User: What is the target, and where does the binder sit?

Advisor: It is a bacterial RidA family protein. The site is mostly loops, rich in prolines and aromatic rings, with a helix alongside. Every structure here is modeled, so each effect on binding is a prediction, not a measurement.

User: The target sequence is: MKSNRRKFLTKSSVVAAAVALPAAANAQTAAGSKPVKRVHWPGGKAPEKPPLFSGIVTFNNMVFIAGIGAHFKGDIKAHTTHVLDEIEKRLVSVGSSMDKVLKVNVYLNDLKDYAAMNEAYRGRFGGQPPVRTTIAAAGGIPGDSLVEIDCIAAL

The starting design, a 69-residue minibinder, is: MTEAEREYERNLAELSPEDREALLAAYREAGATGDVAAYTKAHDLNFALSQQYGFDYDIMVTGMLKRFR

Here is the predicted structure of the unmutated complex.
Amino acid sequence: MKSNRRKFLTKSSVVAAAVALPAAANAQTAAGSKPVKRVHWPGGKAPEKPPLFSGIVTFNNMVFIAGIGAHFKGDIKAHTTHVLDEIEKRLVSVGSSMDKVLKVNVYLNDLKDYAAMNEAYRGRFGGQPPVRTTIAAAGGIPGDSLVEIDCIAAL
Amino acid sequence: MTEAEREYERNLAELSPEDREALLAAYREAGATGDVAAYTKAHDLNFALSQQYGFDYDIMVTGMLKRFR
């Protein structure tokens, strides 16, 4: 191993290259002194006026996905499948994945759908599923959706 | 007419003619075909426009679904 000390002596050049190669990003991943909140806007550009809420937010290595509903005619299994598919697309869009989800909230229009929702839900998050809360929302879910799901994930 | 329905109509009127036409056309197609992909496209456009104009997206979704049953 001493025969390869030039690699370590040139570490300053490699370290300098690595430092120059998004050194700010590397400093941020090392739990830098300033946490970074980022909103991921539709179309990639912030609107001129503040919107009511954001769809996707990242904070350092955490991802927050706003509640997703299913706004079409369908049964609870079709709605649950659609909502989870749309959550997956959003996670992938920021470099996450379904198996990196930490927490899920499920909001049902009616608790009678709990068992059927679980049938479509089971397995969607892989072998180490997230923690979960499930409730039926008083007064229903906006847009006549049978289910709405939000999540928090790791990157 | 509920307050949510009045808000929907005010928002619809506030859209530029171009944005309003695009949004209505997307939901008309979704309603006519029933395709989940068409609904997804319409909802994505609605969300983007609601972000741009400062609308409540869920008010807009509810109004559009009612209009194109």
């Amino acid at each position: 191993m001493k025969s390869n000390r030039r690699k370590f002596l040139t570490k300053s050049s490699v370290v300098a290259a690595a430092v120059a190669l998004p050194a700010a990003a590397n400093a941020q991943t090392a739990a830098g002194s300033k946490p970074v909140k980022r909103v991921h806007w539709p179309g990639g550009k912030a609107p001129e006026k503040p919107p009511l809420f954001s769809g996707i937010v990242t904070f350092n290595n955490m991802v927050f996905i706003a509640g997703i509903g299913a706004h079409f005619k369908g049964d609870i299994k079709a709605h649950t499948t659609h909502v989870l598919d749309e959550i997956e697309k959003r996670l992938v869009s920021v470099g996450s994945s379904m198996d990196k989800v930490l927490k899920v909230n499920v909001y049902l229009n009616d608790l009678k759908d709990y068992a059927a929702m679980n049938e479509a839900y089971r397995g969607r998050f892989g072998g180490q599923p997230p923690v979960r809360t499930t409730i039926a929302a008083a007064g229903g879910i906006p847009g006549d959706s049978l289910v709405e799901i939000d999540c928090i994930a790791a990157l | 007419m509920t307050e949510a329905e009045r808000e929907y109509e005010r928002n619809l009127a506030e859209l530029s003619p171009e944005d309003r036409e695009a949004l209505l056309a997307a939901y008309r197609e979704a309603g006519a075909t029933g395709d989940v992909a068409a609904y997804t496209k319409a909802h994505d456009l609605n969300f983007a426009l609601s972000q741009q104009y400062g609308f409540d997206y869920d008010i807009m979704v509810t109004g559009m679904l009612k209009r194109f049953r």

What happens if binder Gln52 goes to Tyr and Asp58 to Glu?

Advisor: This mutant is predicted to bind worse. Tyr52 adds packing on target Pro47 and Glu48, but Glu58 comes near target Glu148. Repulsion between those acids may outweigh the gain.

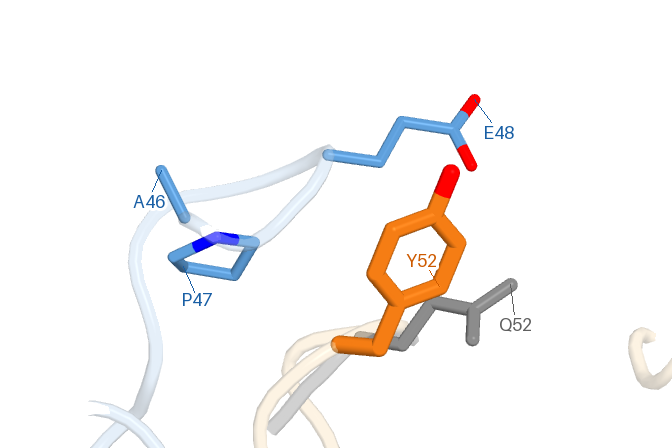
Gln52 to Tyr beside target Pro47 and Glu48, with the old side chain gray, the new one orange and target residues blue. Throughout, dashed lines are the polar contacts of just the one model drawn; some don't hold up in repeat predictions, and the text doesn't count them.

User: What about Phe47 to Tyr, Gln52 to Ile and Asp58 to Trp?

Advisor: The predicted effect is strongly negative, and no reliable binding mode emerges. Phe47, in the binder's third helix, rests on target Pro42, Phe53 and Gly55. That nonpolar patch may not suit a hydroxyl, though any of the replacements could be responsible.

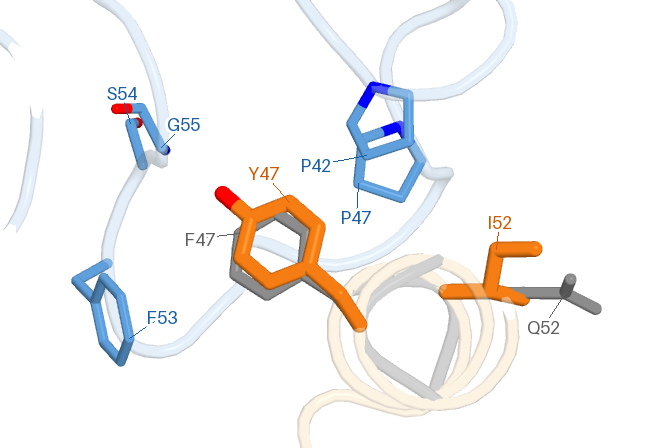
Phe47 to Tyr and Gln52 to Ile, overlaid near target Pro42, Pro47 and Phe53.

User: And His43 to Leu, Phe55 to Gln and Asp56 to Gln?

Advisor: These are expected to hurt badly, leaving the binder's placement uncertain. His43 hydrogen-bonds to the backbone of target His71, which a leucine side chain cannot do. The loop changes also alter the surroundings of target Leu52, where binder Asp56 sits.

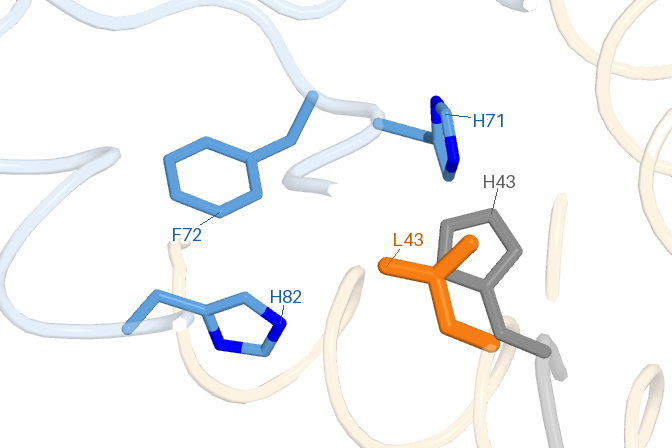
His43 to Leu near target His71, Phe72 and His82.

User: How about Ala48 to Val with Asp58 to Glu?

Advisor: The pair underperforms in silico. Val48 packs more fully on target Pro42, and Glu58 hydrogen-bonds to target His71, but binder Leu65 loses target Gly143. Glu58 again approaches target Glu148, which makes repulsion a plausible shared cause.

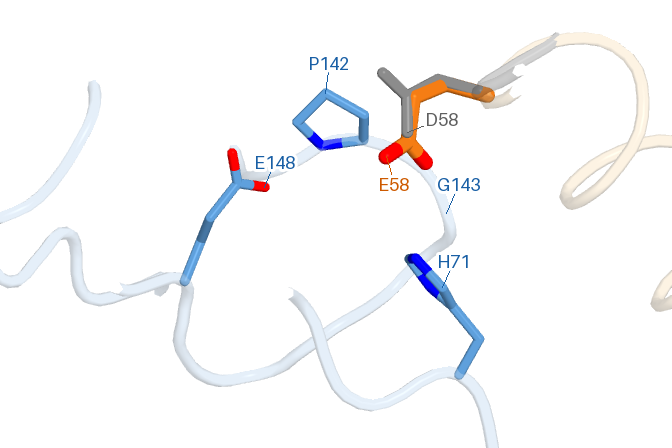
Asp58 to Glu among target His71, Pro142 and Glu148.

User: Suppose Phe47 goes to Leu, Gln52 to Asn and Leu65 to Tyr?

Advisor: Predicted binding is much worse, with no dependable model of the complex. Leu47 gives up the aromatic ring, while Tyr65 adds bulk where leucine meets target His71 and Gly143. Either might spoil the fit.

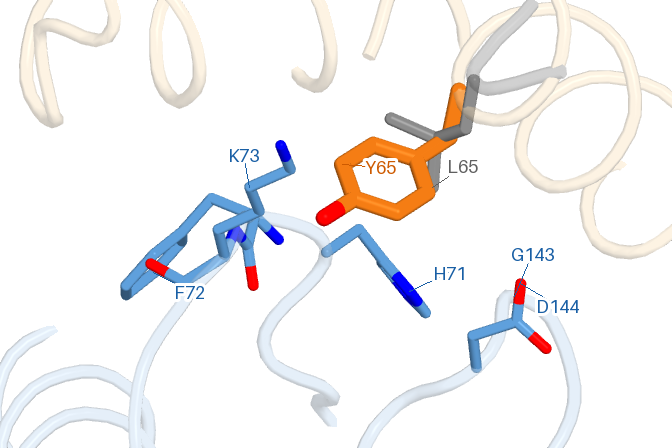
Leu65 to Tyr, overlaid near target His71, Phe72 and Gly143.

User: What do His43 to Asn and Met64 to Leu do?

Advisor: They are predicted to improve binding, and this mutant becomes the current lead. Asn43 keeps the hydrogen bond to target His71 without histidine's packing, and binder Tyr57 now packs on that residue. The smaller side chain may make room, although Leu64, which has no stable target contact, could contribute indirectly.

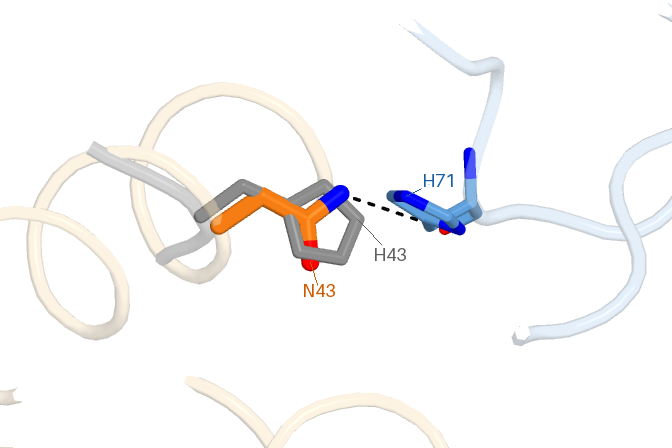
His43 to Asn beside target His71.

User: What about Tyr39 to Ile, Gln51 to Phe and Asp56 to Leu?

Advisor: This falls far below the current lead in silico, and its position on the target is unresolved. Tyr39's ring against target Phe72 is gone, and Phe51 cannot reproduce glutamine's hydrogen bond to the backbone of target Phe53.

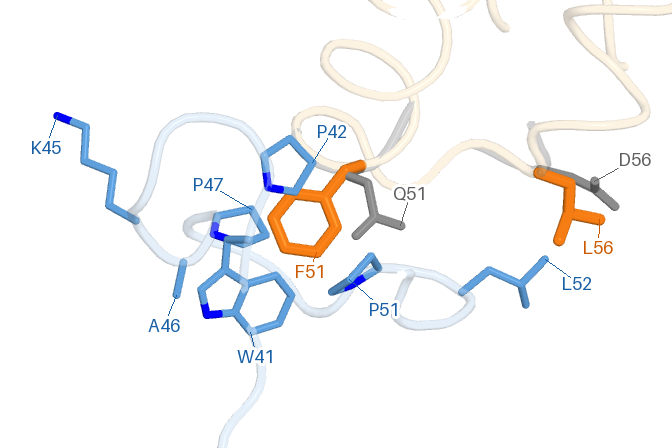
Gln51 to Phe and Asp56 to Leu, overlaid near target Pro42, Pro51 and Leu52.

User: And Gly31 to Ser, Lys41 to Ala and Gly54 to Ala?

Advisor: The predicted effect is positive, so all three carry forward into the current lead. Gly54 only grazes target Pro50 and Pro51, whereas Ala54 packs on target Lys49. Binder Thr62 regains a hydrogen bond to the backbone of target Gly143, while Asn43 loses its own. Positions 31 and 41 make no lasting target contact, but replacing glycines may stiffen the binder, so the credit cannot be assigned.

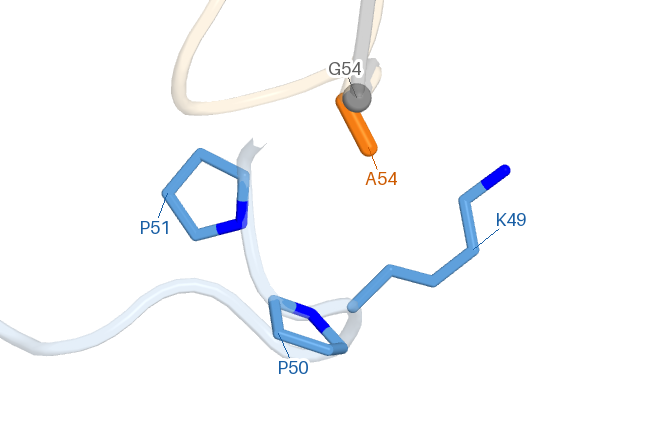
Gly54 to Ala beside target Lys49, Pro50 and Pro51.

User: How do Asn43 to Gln, Ala48 to Val and Asp58 to Gly fare?

Advisor: They are predicted to impair binding severely. Gln43 still meets target His71, and Val48 packs on target Pro42, but Gly58 nearly lets go of target Pro142. Binder Tyr57 and Leu65 also lose contacts, suggesting that the fourth helix loosens.

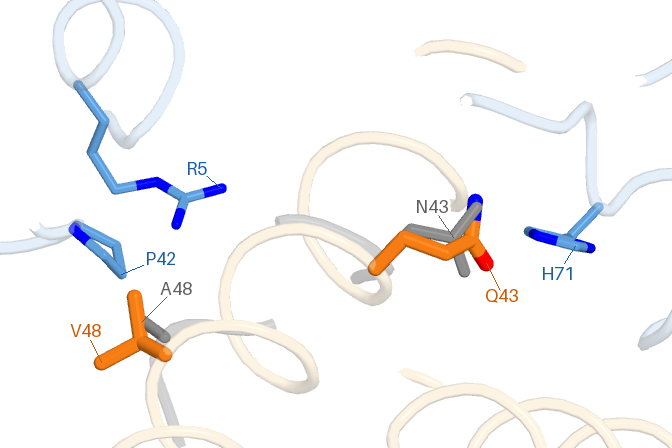
Asn43 to Gln and Ala48 to Val near target Pro42 and His71.

User: What if Asp44 goes to Glu, Gln51 to Ser and Leu65 to Phe?

Advisor: A large loss is predicted. Glu44 drops the lead's salt bridge to target Arg90 yet stays near target Glu86. Ser51, probably too short, loses the bond to target Phe53. New contacts from Phe65 to target Phe72 and from binder Glu14 to target Lys49 apparently cannot compensate.

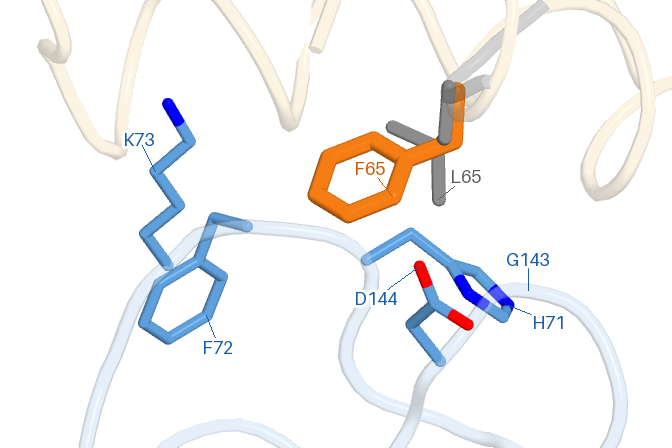
Leu65 to Phe near target His71, Phe72 and Asp144, with the old binder superposed.

User: And Asp44 to Phe with Asp56 to Lys?

Advisor: Both together are expected to hurt greatly, and no trustworthy complex appears. Phe44 cannot form the salt bridge with target Arg90, and Lys56 reverses the charge beside target Leu52.

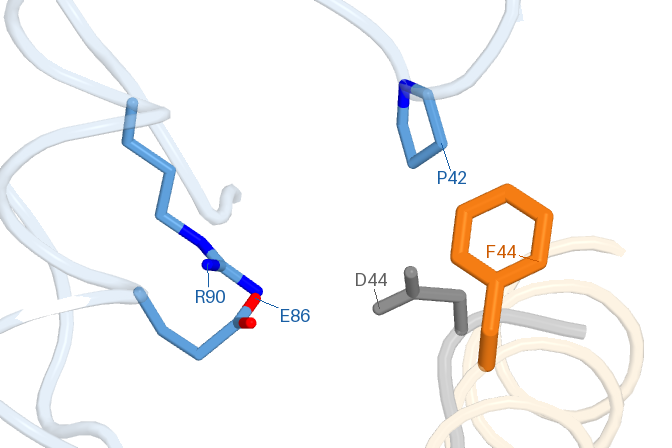
Asp44 to Phe near target Glu86 and Arg90.

User: What about Asp56 to Met and Val61 to Tyr?

Advisor: The mutant is predicted to bind far worse, without a settled orientation. Tyrosine may crowd target His71, where the compact valine fits. Asp56 may also help shape the binder's loop, as aspartates often do just before a helix.

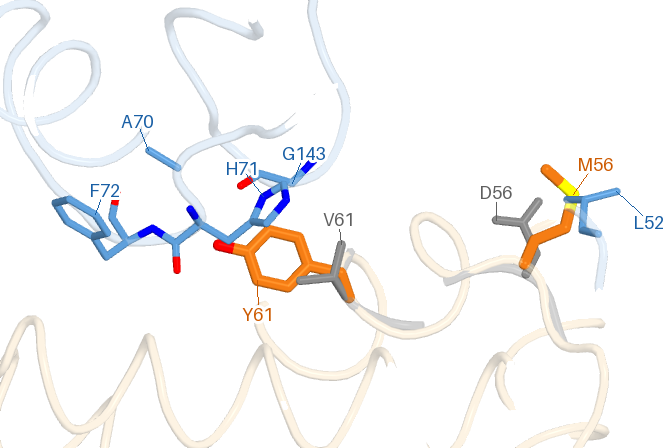
Val61 to Tyr and Asp56 to Met, overlaid near target His71, Phe72 and Leu52.

User: How about Tyr39 to Phe, Ala48 to Ile and Leu65 to Ser?

Advisor: The predicted effect is negative. Phe39 keeps target Phe72, and Ile48 still only brushes target Pro42. Ser65 hydrogen-bonds to target Gly143 but gives up target His71 and Asp144, while binder Tyr57 shifts from target His71 to Phe53. The lost packing may outweigh the new bond.

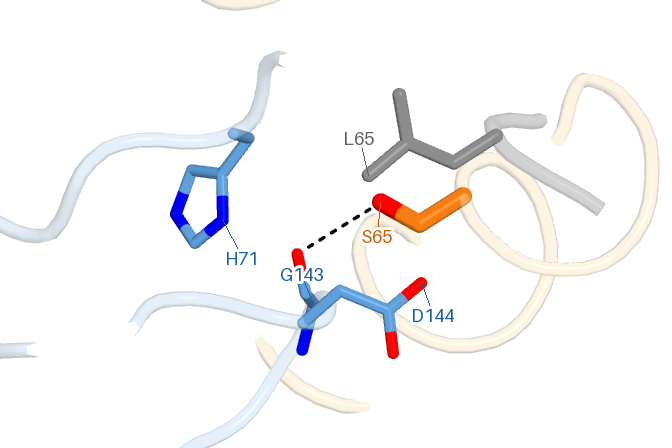
Leu65 to Ser near target His71, Gly143 and Asp144.

User: And Tyr39 to Phe and Ala48 to Ile with Val61 to Ala?

Advisor: That underperforms the current lead by a wide margin in silico. Ala61 still touches target His71, and binder Asn43 and Asp58 gain hydrogen bonds to it, so the contacts do not explain the drop. Comparison with the previous mutant suggests that trimming Val61 costs more than trimming Leu65.

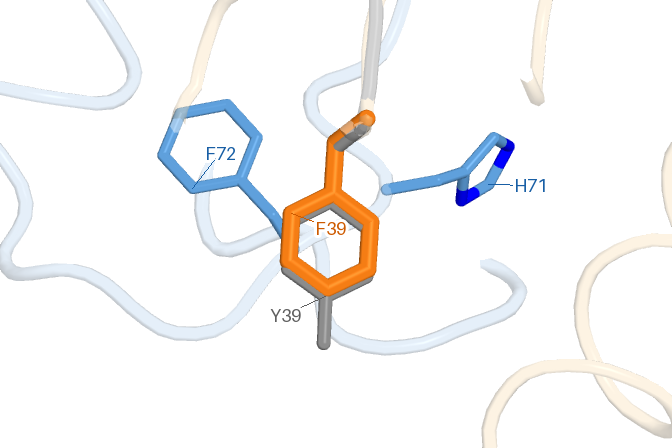
Tyr39 to Phe beside target His71 and Phe72.

User: What follows from Asp44 to Asn, Phe47 to Leu and Tyr57 to Phe?

Advisor: Binding is predicted to be much worse. Phe57 stays on target His71, but neutral Asn44 loses the salt bridge, Leu47 leaves the patch around target Phe53, and binder Gln51 loses its hydrogen bond. The third helix seems to slip.

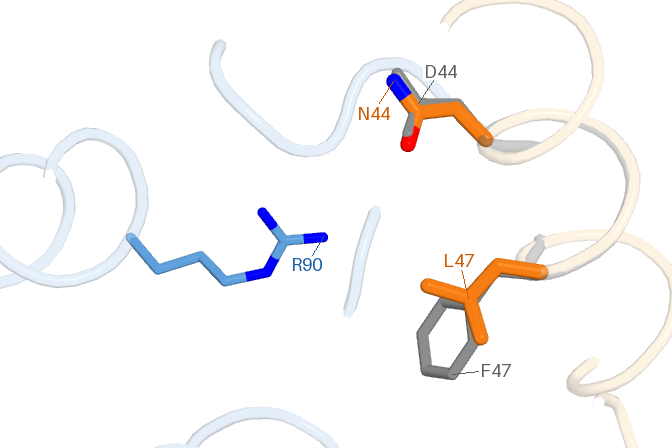
Phe47 to Leu and Asp44 to Asn near target Arg90, with the old binder superposed.

User: What about Gln51 to Val and Tyr57 to Leu?

Advisor: The predicted effect is sharply negative. Val51 packs on target Trp41, Pro42 and Pro47 but offers no hydrogen bond, and Leu57 leaves target His71. Binder Phe47 also loses target Phe53 and Gly55, so it may depend on these residues for positioning.

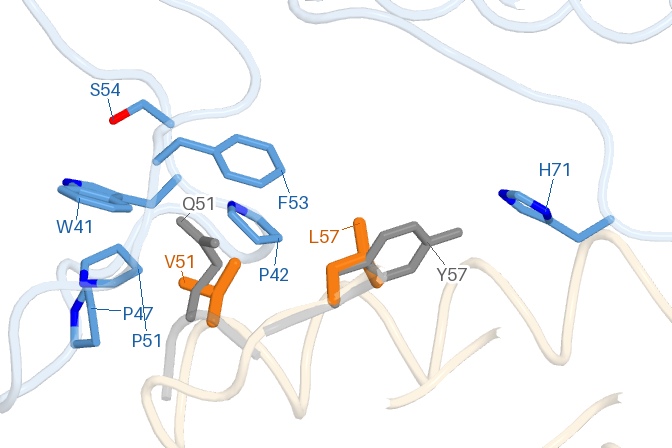
Gln51 to Val and Tyr57 to Leu near target Pro42, Phe53 and His71.

User: And Val36 to Phe with Gln51 to Glu?

Advisor: They are expected to hurt considerably, and the binder finds no convincing placement. Phe36 may be too large against target Phe72. Glu51 has glutamine's shape but lacks its hydrogen-bond donor and brings charge among the target's prolines.

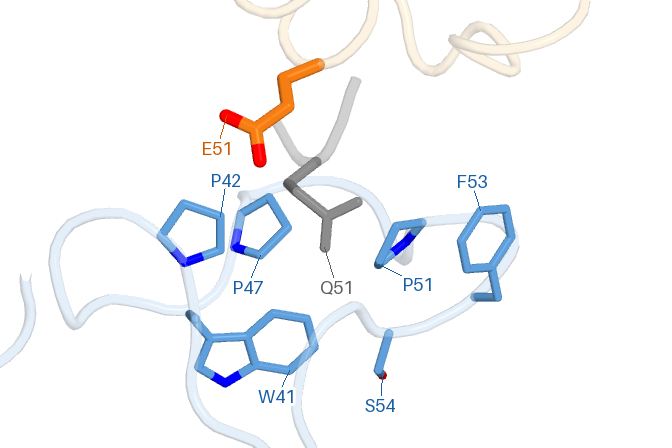
Gln51 to Glu near target Pro42, Pro51 and Phe53.

User: Which design is best overall?

Advisor: The current lead, which combines Gly31 to Ser, Lys41 to Ala, His43 to Asn, Gly54 to Ala and Met64 to Leu. It is predicted to bind far better than the start, with a confidently modeled interface.

Its sequence is: MTEAEREYERNLAELSPEDREALLAAYREASATGDVAAYTAANDLNFALSQQYAFDYDIMVTGLLKRFR

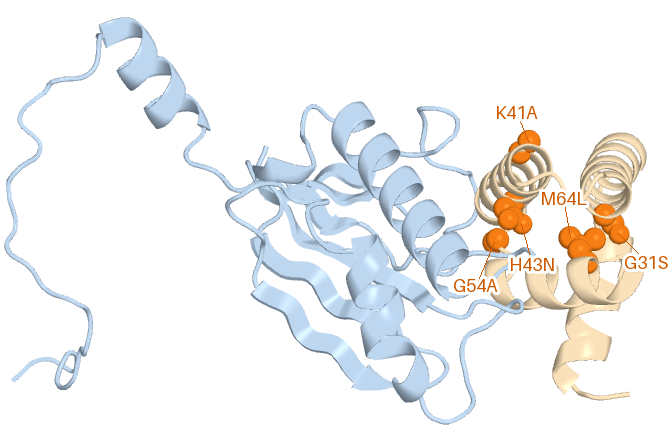
The final complex, with the target pale blue, the binder pale orange and changed side chains as orange spheres.

User: What does this target want from a binder?

Advisor: The predictions favor an aromatic ring at binder position 47 against target Pro42, Phe53 and Gly55, with Gln51 bonding to the neighboring target backbone. They favor a short acid at 44 for target Arg90, and Ala54 and Asp56 along target Lys49 and Leu52.

Elsewhere, binder Val36 and Tyr39 cover target Phe72, while compact Asn43, aromatic Tyr57 and aliphatic Val61 and Leu65 surround target His71. Binder Asp58 and Thr62 hold target Pro142 and Gly143.

The predictions argue against a longer acid at 58, resizing Val61 or Leu65, and replacing Asp44, Phe47, Gln51 or Asp56. Because the replacements come in groups, these preferences are inferences, but modest changes that preserve the existing packing fare best.